# Mutating a minibinder against a PqqD family chaperone

The target was a lasso peptide biosynthesis PqqD family chaperone from Actinomadura, possibly just one domain of it.

Target sequence: MAQVFRLSGDIARTATEYGEVLLDERRGRYFRLSRTAAVIVGLLEDGGDVPGTARELHERYGIAEDRARADIAGLLARLRDLGLVAS

Starting minibinder: MSALRREYIRFVADFVEEAAEEEEEEEDEGALWSLIEFEPSAETAKRFLELTARFIKRNPGKLSPELMRIMATVLESMREALQ

Here is the predicted structure of the unmutated complex.
Amino acid sequence: MAQVFRLSGDIARTATEYGEVLLDERRGRYFRLSRTAAVIVGLLEDGGDVPGTARELHERYGIAEDRARADIAGLLARLRDLGLVAS
Amino acid sequence: MSALRREYIRFVADFVEEAAEEEEEEEDEGALWSLIEFEPSAETAKRFLELTARFIKRNPGKLSPELMRIMATVLESMREALQ
Repeated sequence: MAQVFRLSGDIARTATEYGEVLLDERRGRYFRLSRTAAVIVGLLEDGGDVPGTARELHERYGIAEDRARADIAGLLARLRDLGLVAS
Repeated sequence: MSALRREYIRFVADFVEEAAEEEEEEEDEGALWSLIEFEPSAETAKRFLELTARFIKRNPGKLSPELMRIMATVLESMREALQ
């Protein structure tokens, strides 16, 4: 499971007041990320691993690390299912 | 060139957030995260097409081939929502 996470090169990320919007510039798809989802994606793209990202969520938001790890895994699965992760 | 591309992408993102709030009642902000695909209504798509047309008219001769490809993709997706 150790890997470098990257969004597809077709995805443009834009921070908004409510989180982030992902624009798929190739297929014309639009996705809204909550603030916490945007933080997770950013930390992983910056080279963080899942345990480290879970600790950061715990430090920032008080989230239990077990819950944070599960939520990170769920978000990653969703991103992969939607075809948003670089292959 | 890159400033105008960034401006257009910002314009798209702001529009998506504004339209999503108008089309959706209330999201569960208590969940740790959400990732929601935005699918515009026909009314929202029509409004976006009009606003993008104005963006193009304000920038005659300033649209790079890359930006025009992005705009074409966005416009096509909005036109499909009208069907």

All structures and binding effects here were computed and remain untested by experiment.

## Round 1: E17R, I36T, F38K, I70L

Together, these mutations likely disfavored complex formation strongly. No reliable bound structure emerged, leaving the cause unclear. In the starting design, which was kept, binder Glu17 formed a salt bridge with target Arg32, a pairing arginine cannot make.

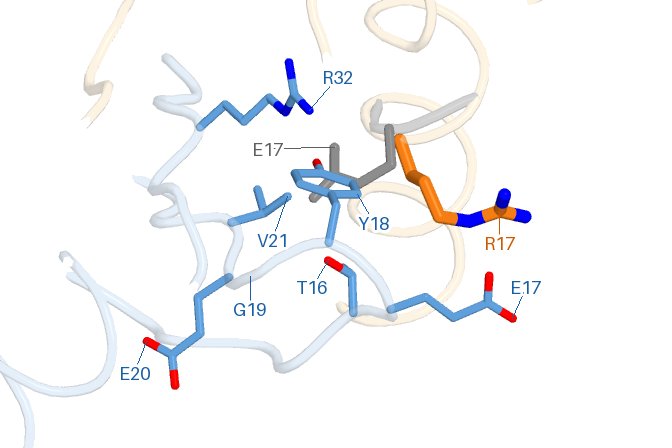
E17R near target Thr16, Tyr18 and Arg32, with the old side chain gray, the new one orange and target residues blue. Dashes in these pictures mark polar contacts in a single prediction; the discussion ignores those that don't recur across predictions.

## Round 2: A13G, V16Q, E24K, L32M

With these mutations, predicted binding ended up much worse. In the binder's first helix, Gly13 and Gln16 only grazed the target, whereas alanine and valine had both nestled against its Val21. Lys24 gave up a salt bridge to target Arg32. Met32 added contact with target Leu57, but the set was dropped.

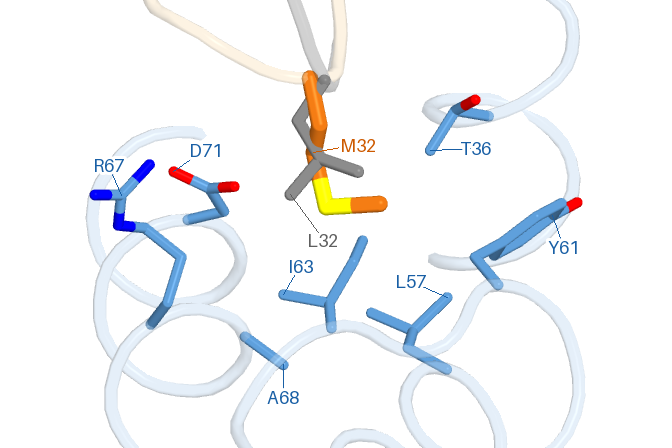
L32M beside target Thr36, Leu57, Ile63 and Asp71.

## Round 3: R10Q, E21R

This variant was predicted to bind more tightly than the starting design. Binder Gln10 preserved arginine's contact with target Thr14 and its hydrogen bond to the Ala15 backbone. Binder Arg21 still leaned on target Tyr18 but lost a hydrogen bond to it. The contacts did not explain the gain. This became the working design.

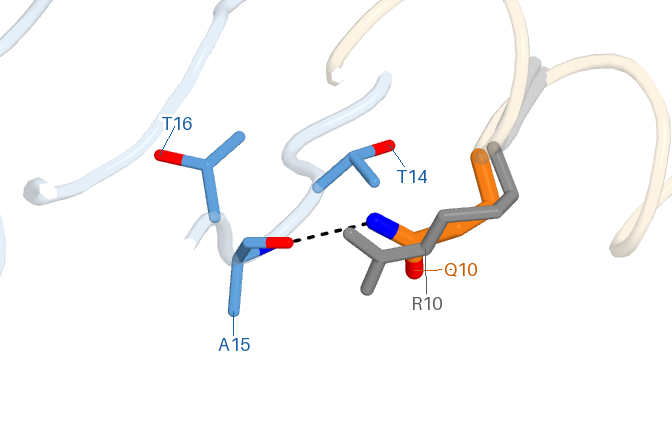
R10Q beside target Thr14, Ala15 and Thr16.

## Round 4: E17Q, I36A

Predicted recognition of the target was poorer in this variant, so it was set aside. Binder Gln17 replaced the salt bridge to target Arg32 with a neutral hydrogen bond, possibly a weaker link. Ala36, in the binder's strand, kept its backbone pairing with that arginine.

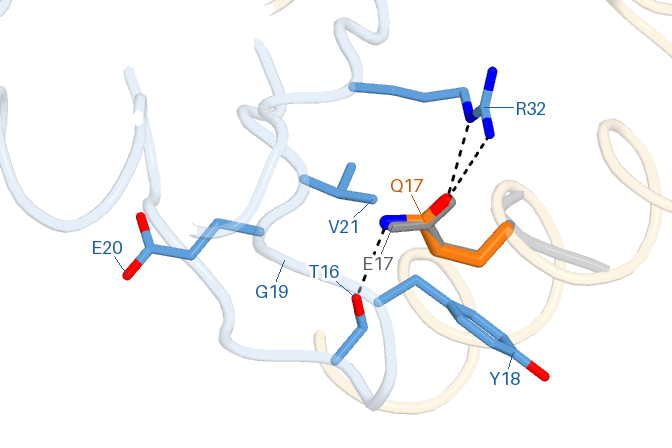
E17Q among target Thr16, Tyr18, Val21 and Arg32.

## Round 5: A13L, A20D, M78F

This trio likely disfavored complex formation heavily and was discarded. Binder Ala13 had sat against target Thr14 and Val21, Ala20 against Arg32, and Met78 against Tyr30. Larger side chains may have crowded these spots, but there was no dependable model of the complex to check.

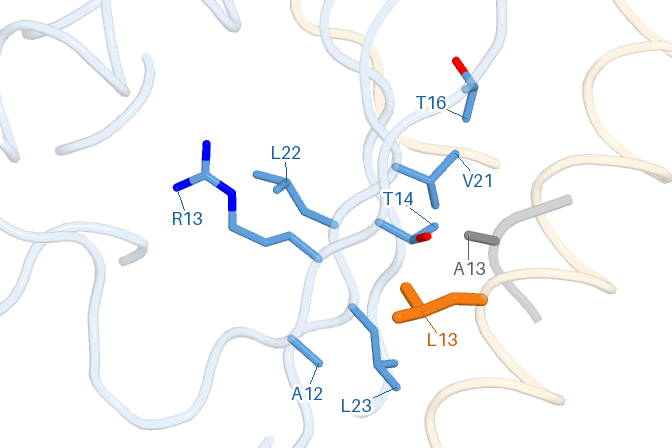
A13L near target Thr14, Val21 and Leu23.

## Round 6: I9L, G30N, I36A

Here the binder was expected to bind about as well as before, and the working design stood. Its Leu9 touched the target only lightly, as isoleucine had, and Asn30 added a backbone hydrogen bond to target Arg67. Binder Ala36 again paired with target Arg32, suggesting that the backbone mattered most there.

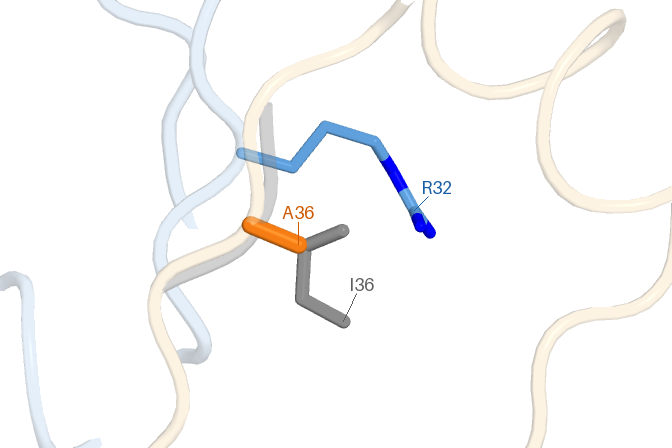
I36A beside target Arg32.

## Round 7: E17K, S77P

The modeled complex was much less tight than the working design's, and neither mutation was kept. Binder Lys17 lost the hydrogen bond to target Thr16 and the salt bridge to Arg32. In the binder's third helix, Pro77 lacked the hydroxyl that had bonded to target Tyr30, and proline also tends to disrupt helices.

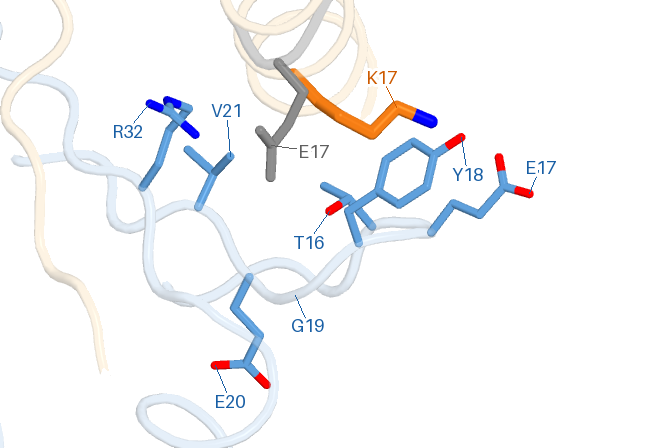
E17K near target Thr16, Tyr18 and Arg32.

## Round 8: A13G, E17R, A20Y, A31S

Computed recognition was far poorer in this variant, which was rejected. Binder Arg17, like lysine, lost the polar links to target Thr16 and Arg32, while Gly13 loosened the fit against Thr14 and Val21. Binder Tyr20 and Ser31 largely repeated the old contacts.

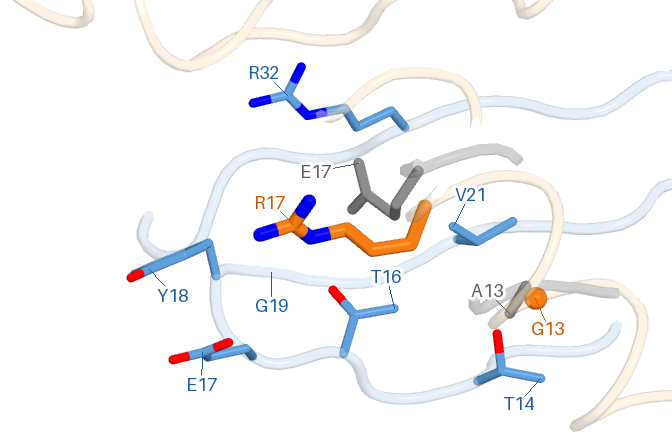
E17R and A13G near target Thr14, Thr16, Val21 and Arg32.

## Round 9: E29V, W33P, F38Y, T52D

These mutations likely favored complex formation, and all four entered the working design. In the binder's loop, Pro33 gave up tryptophan's reach to target Leu75 and Arg78 and settled against Thr36, Ala37, Ile40 and Asp71. Nearby, binder Ala31 gained a backbone hydrogen bond to target Thr36 and contact with Tyr61.

Proline's rigidity may have helped seat the loop, though its effect was not isolated. Binder Tyr38 retained the backbone pairing with target Tyr30, while Val29 and Asp52 made no lasting contact.

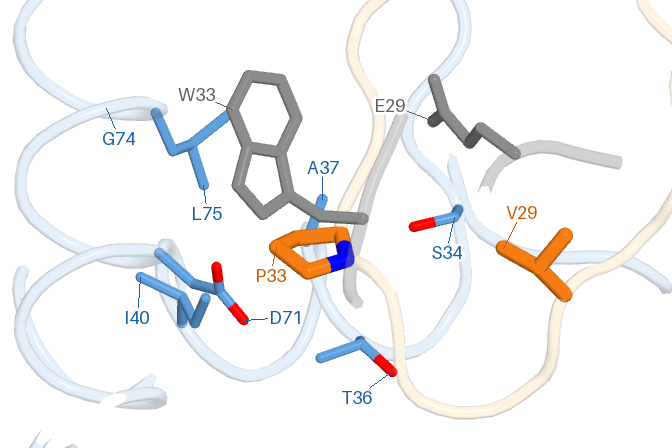
W33P and E29V, shown with target Thr36, Ala37, Ile40 and Asp71.

## Round 10: L32Q, L35W

As for this pair, predicted binding ended up far worse, and both were dropped. Binder Leu35 had filled a mostly hydrophobic patch of target Phe31, Leu33, Leu75, Leu79 and Leu82. Tryptophan lost Leu33 and Leu79, perhaps because its broad ring fit poorly. Binder Gln32 lost a backbone hydrogen bond to target Ser34.

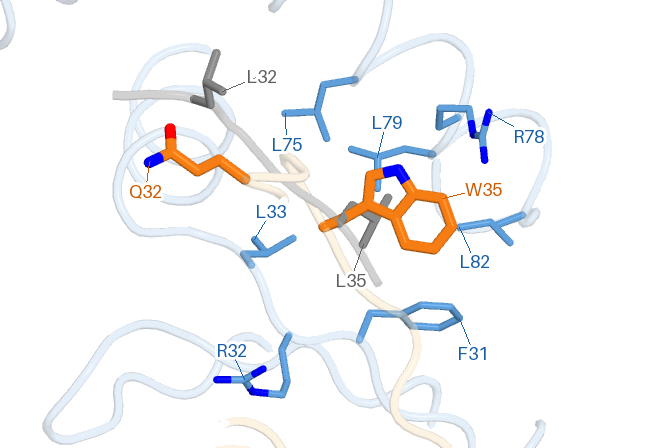
L35W and L32Q, shown with target Phe31, Leu33, Leu75 and Leu79.

## Round 11: Q10L, A13K, D14T

This complex was predicted to be much weaker than the working design's and went no further. Binder Leu10 could not hydrogen-bond to target Ala15 as glutamine had. Lys13 traded alanine's snug fit on target Thr14 and Val21 for backbone hydrogen bonds to Ala12 and Tyr18. Binder Thr14 lost an already faint contact.

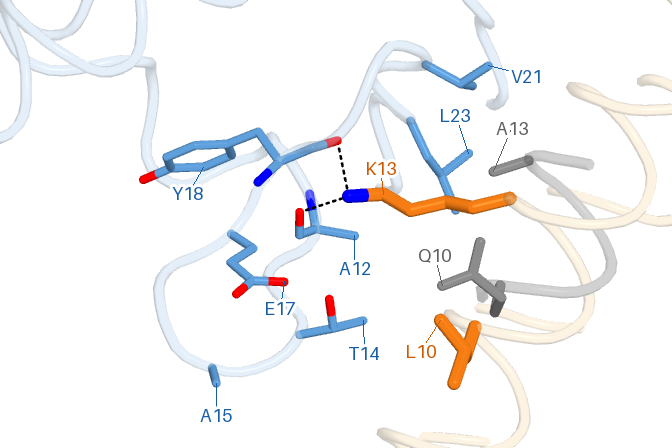
A13K and Q10L near target Ala12, Thr14, Ala15 and Val21.

## Round 12: E17Q, S34E

Predicted recognition stayed intact in this variant, leaving the working design unchanged. Binder Gln17 hydrogen-bonded to target Thr16 and Arg32, so charge did not appear essential there, and round 4's decline could not be pinned on E17Q alone. Binder Glu34 kept the backbone pairing with target Ser34.

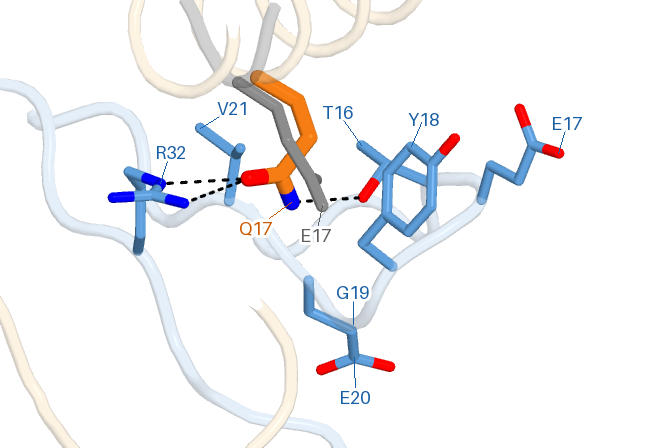
E17Q near target Thr16, Tyr18 and Arg32.

## Round 13: Q10W, A13V, E26S, P33M

This set likely disfavored complex formation and was not retained. Binder Trp10 lost the hydrogen bond to target Ala15, and Ser26 lost a salt bridge to Arg32, while Val13 kept alanine's partners. Binder Met33 reached target Leu75, but the loop's Ala31 let go of target Thr36 and Tyr61.

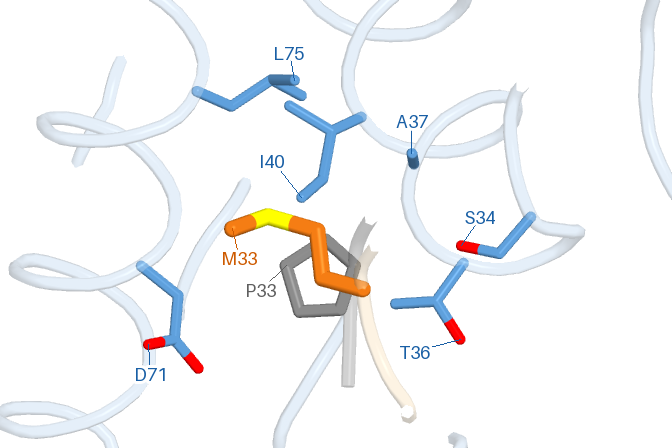
P33M among target Ala37, Ile40, Asp71 and Leu75.

## Round 14: A13I, E17D, S77A

With these three, modeled binding ended up much worse, so none was kept. Binder Asp17, shorter than glutamate, lost the hydrogen bond to target Thr16 and contact with Tyr18. Ala77 no longer engaged target Tyr30. The bulkier Ile13 may have nudged the binder's helix, since Gln10 lost its hold on target Thr14 and Ala15.

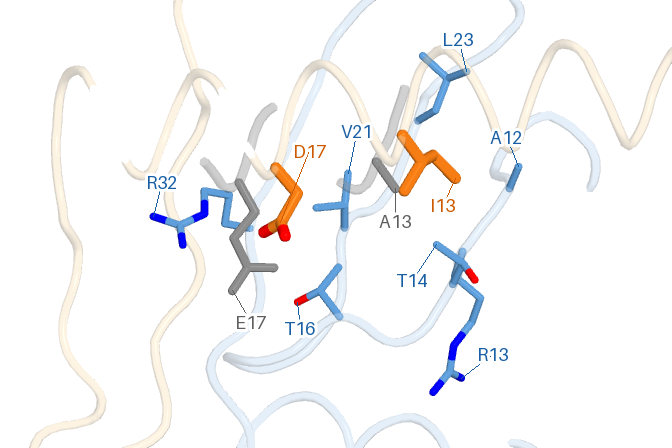
E17D and A13I near target Thr14, Thr16 and Val21.

## Round 15: A13M, D14Q, E37A

This complex was computed to be far less tight than the working design's and was abandoned. Binder Met13 spread onto more target residues, including Leu22 and Leu23, but Gln10 again detached, suggesting that extra bulk displaced the helix. Binder Gln14 had no stable partner, and Ala37 still touched target Phe31.

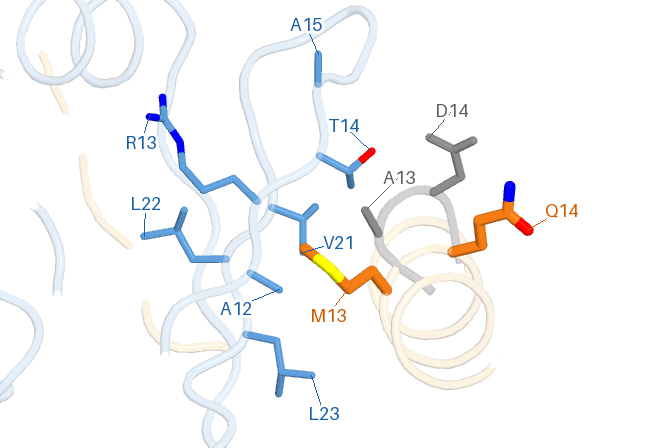
A13M and D14Q near target Thr14, Val21, Leu22 and Leu23.

## Round 16: I9L, S41T, L75Q

Predicted recognition was better in this variant, and all three mutations were adopted. Binder Leu9 merely brushed the target, where isoleucine had rested on Ala12, and neither Thr41 nor Gln75 made steady contact. Binder Val16 regained contact with target Arg32, but the source of the gain remained unclear.

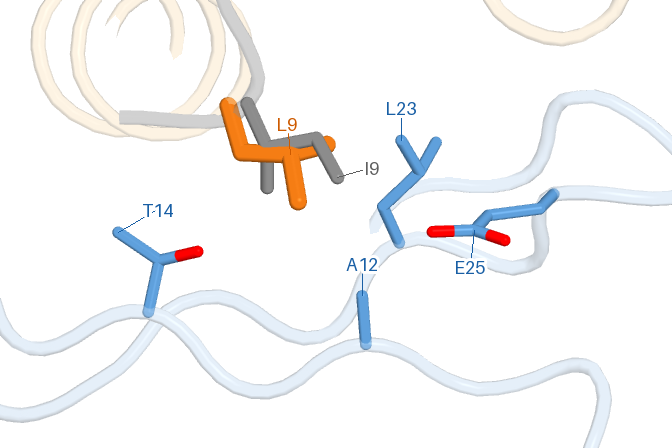
I9L near target Ala12, Thr14, Leu23 and Glu25.

## What this target wants

The best design combined R10Q, E21R, E29V, W33P, F38Y, T52D, I9L, S41T and L75Q. It had a confidently modeled interface and was predicted to bind far better than the start.

Final minibinder: MSALRREYLQFVADFVEEAAREEEEEEDVGALPSLIEYEPTAETAKRFLELDARFIKRNPGKLSPELMRIMATVQESMREALQ

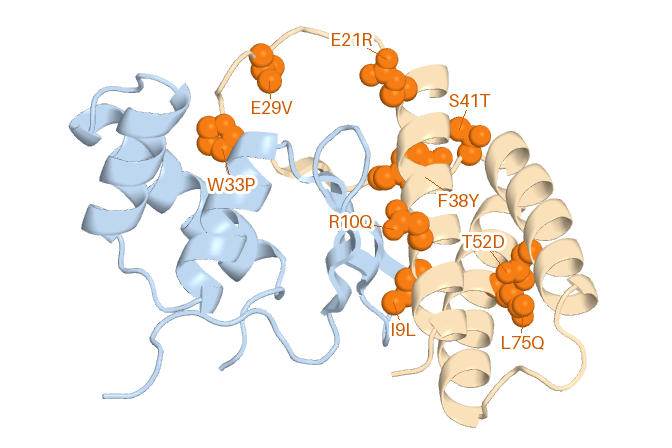
The final complex, with the target pale blue, the binder pale orange and changed side chains as orange spheres.

Because mutations came in groups, individual preferences are inferences. In the binder's first helix, the predictions favor a hydrogen-bond donor at 10 for target Ala15, alanine at 13 against Thr14 and Val21, and hydrophobic Val16. Position 17 suits glutamate, or sometimes glutamine, near target Thr16 and Arg32, with acidic binder residues at 24 and 26 also within reach of that arginine.

Further along, they favor Pro33 in the loop and Leu35 in the target's hydrophobic patch. Binder positions 34, 36 and 38 pair with the target's backbone and tolerate some substitution. An aromatic at 38 and Ser77 both suit target Tyr30.

The predictions argue against glycine or larger side chains at binder position 13, positive charge at 17, tryptophan at 35, and losing the hydroxyl at 77.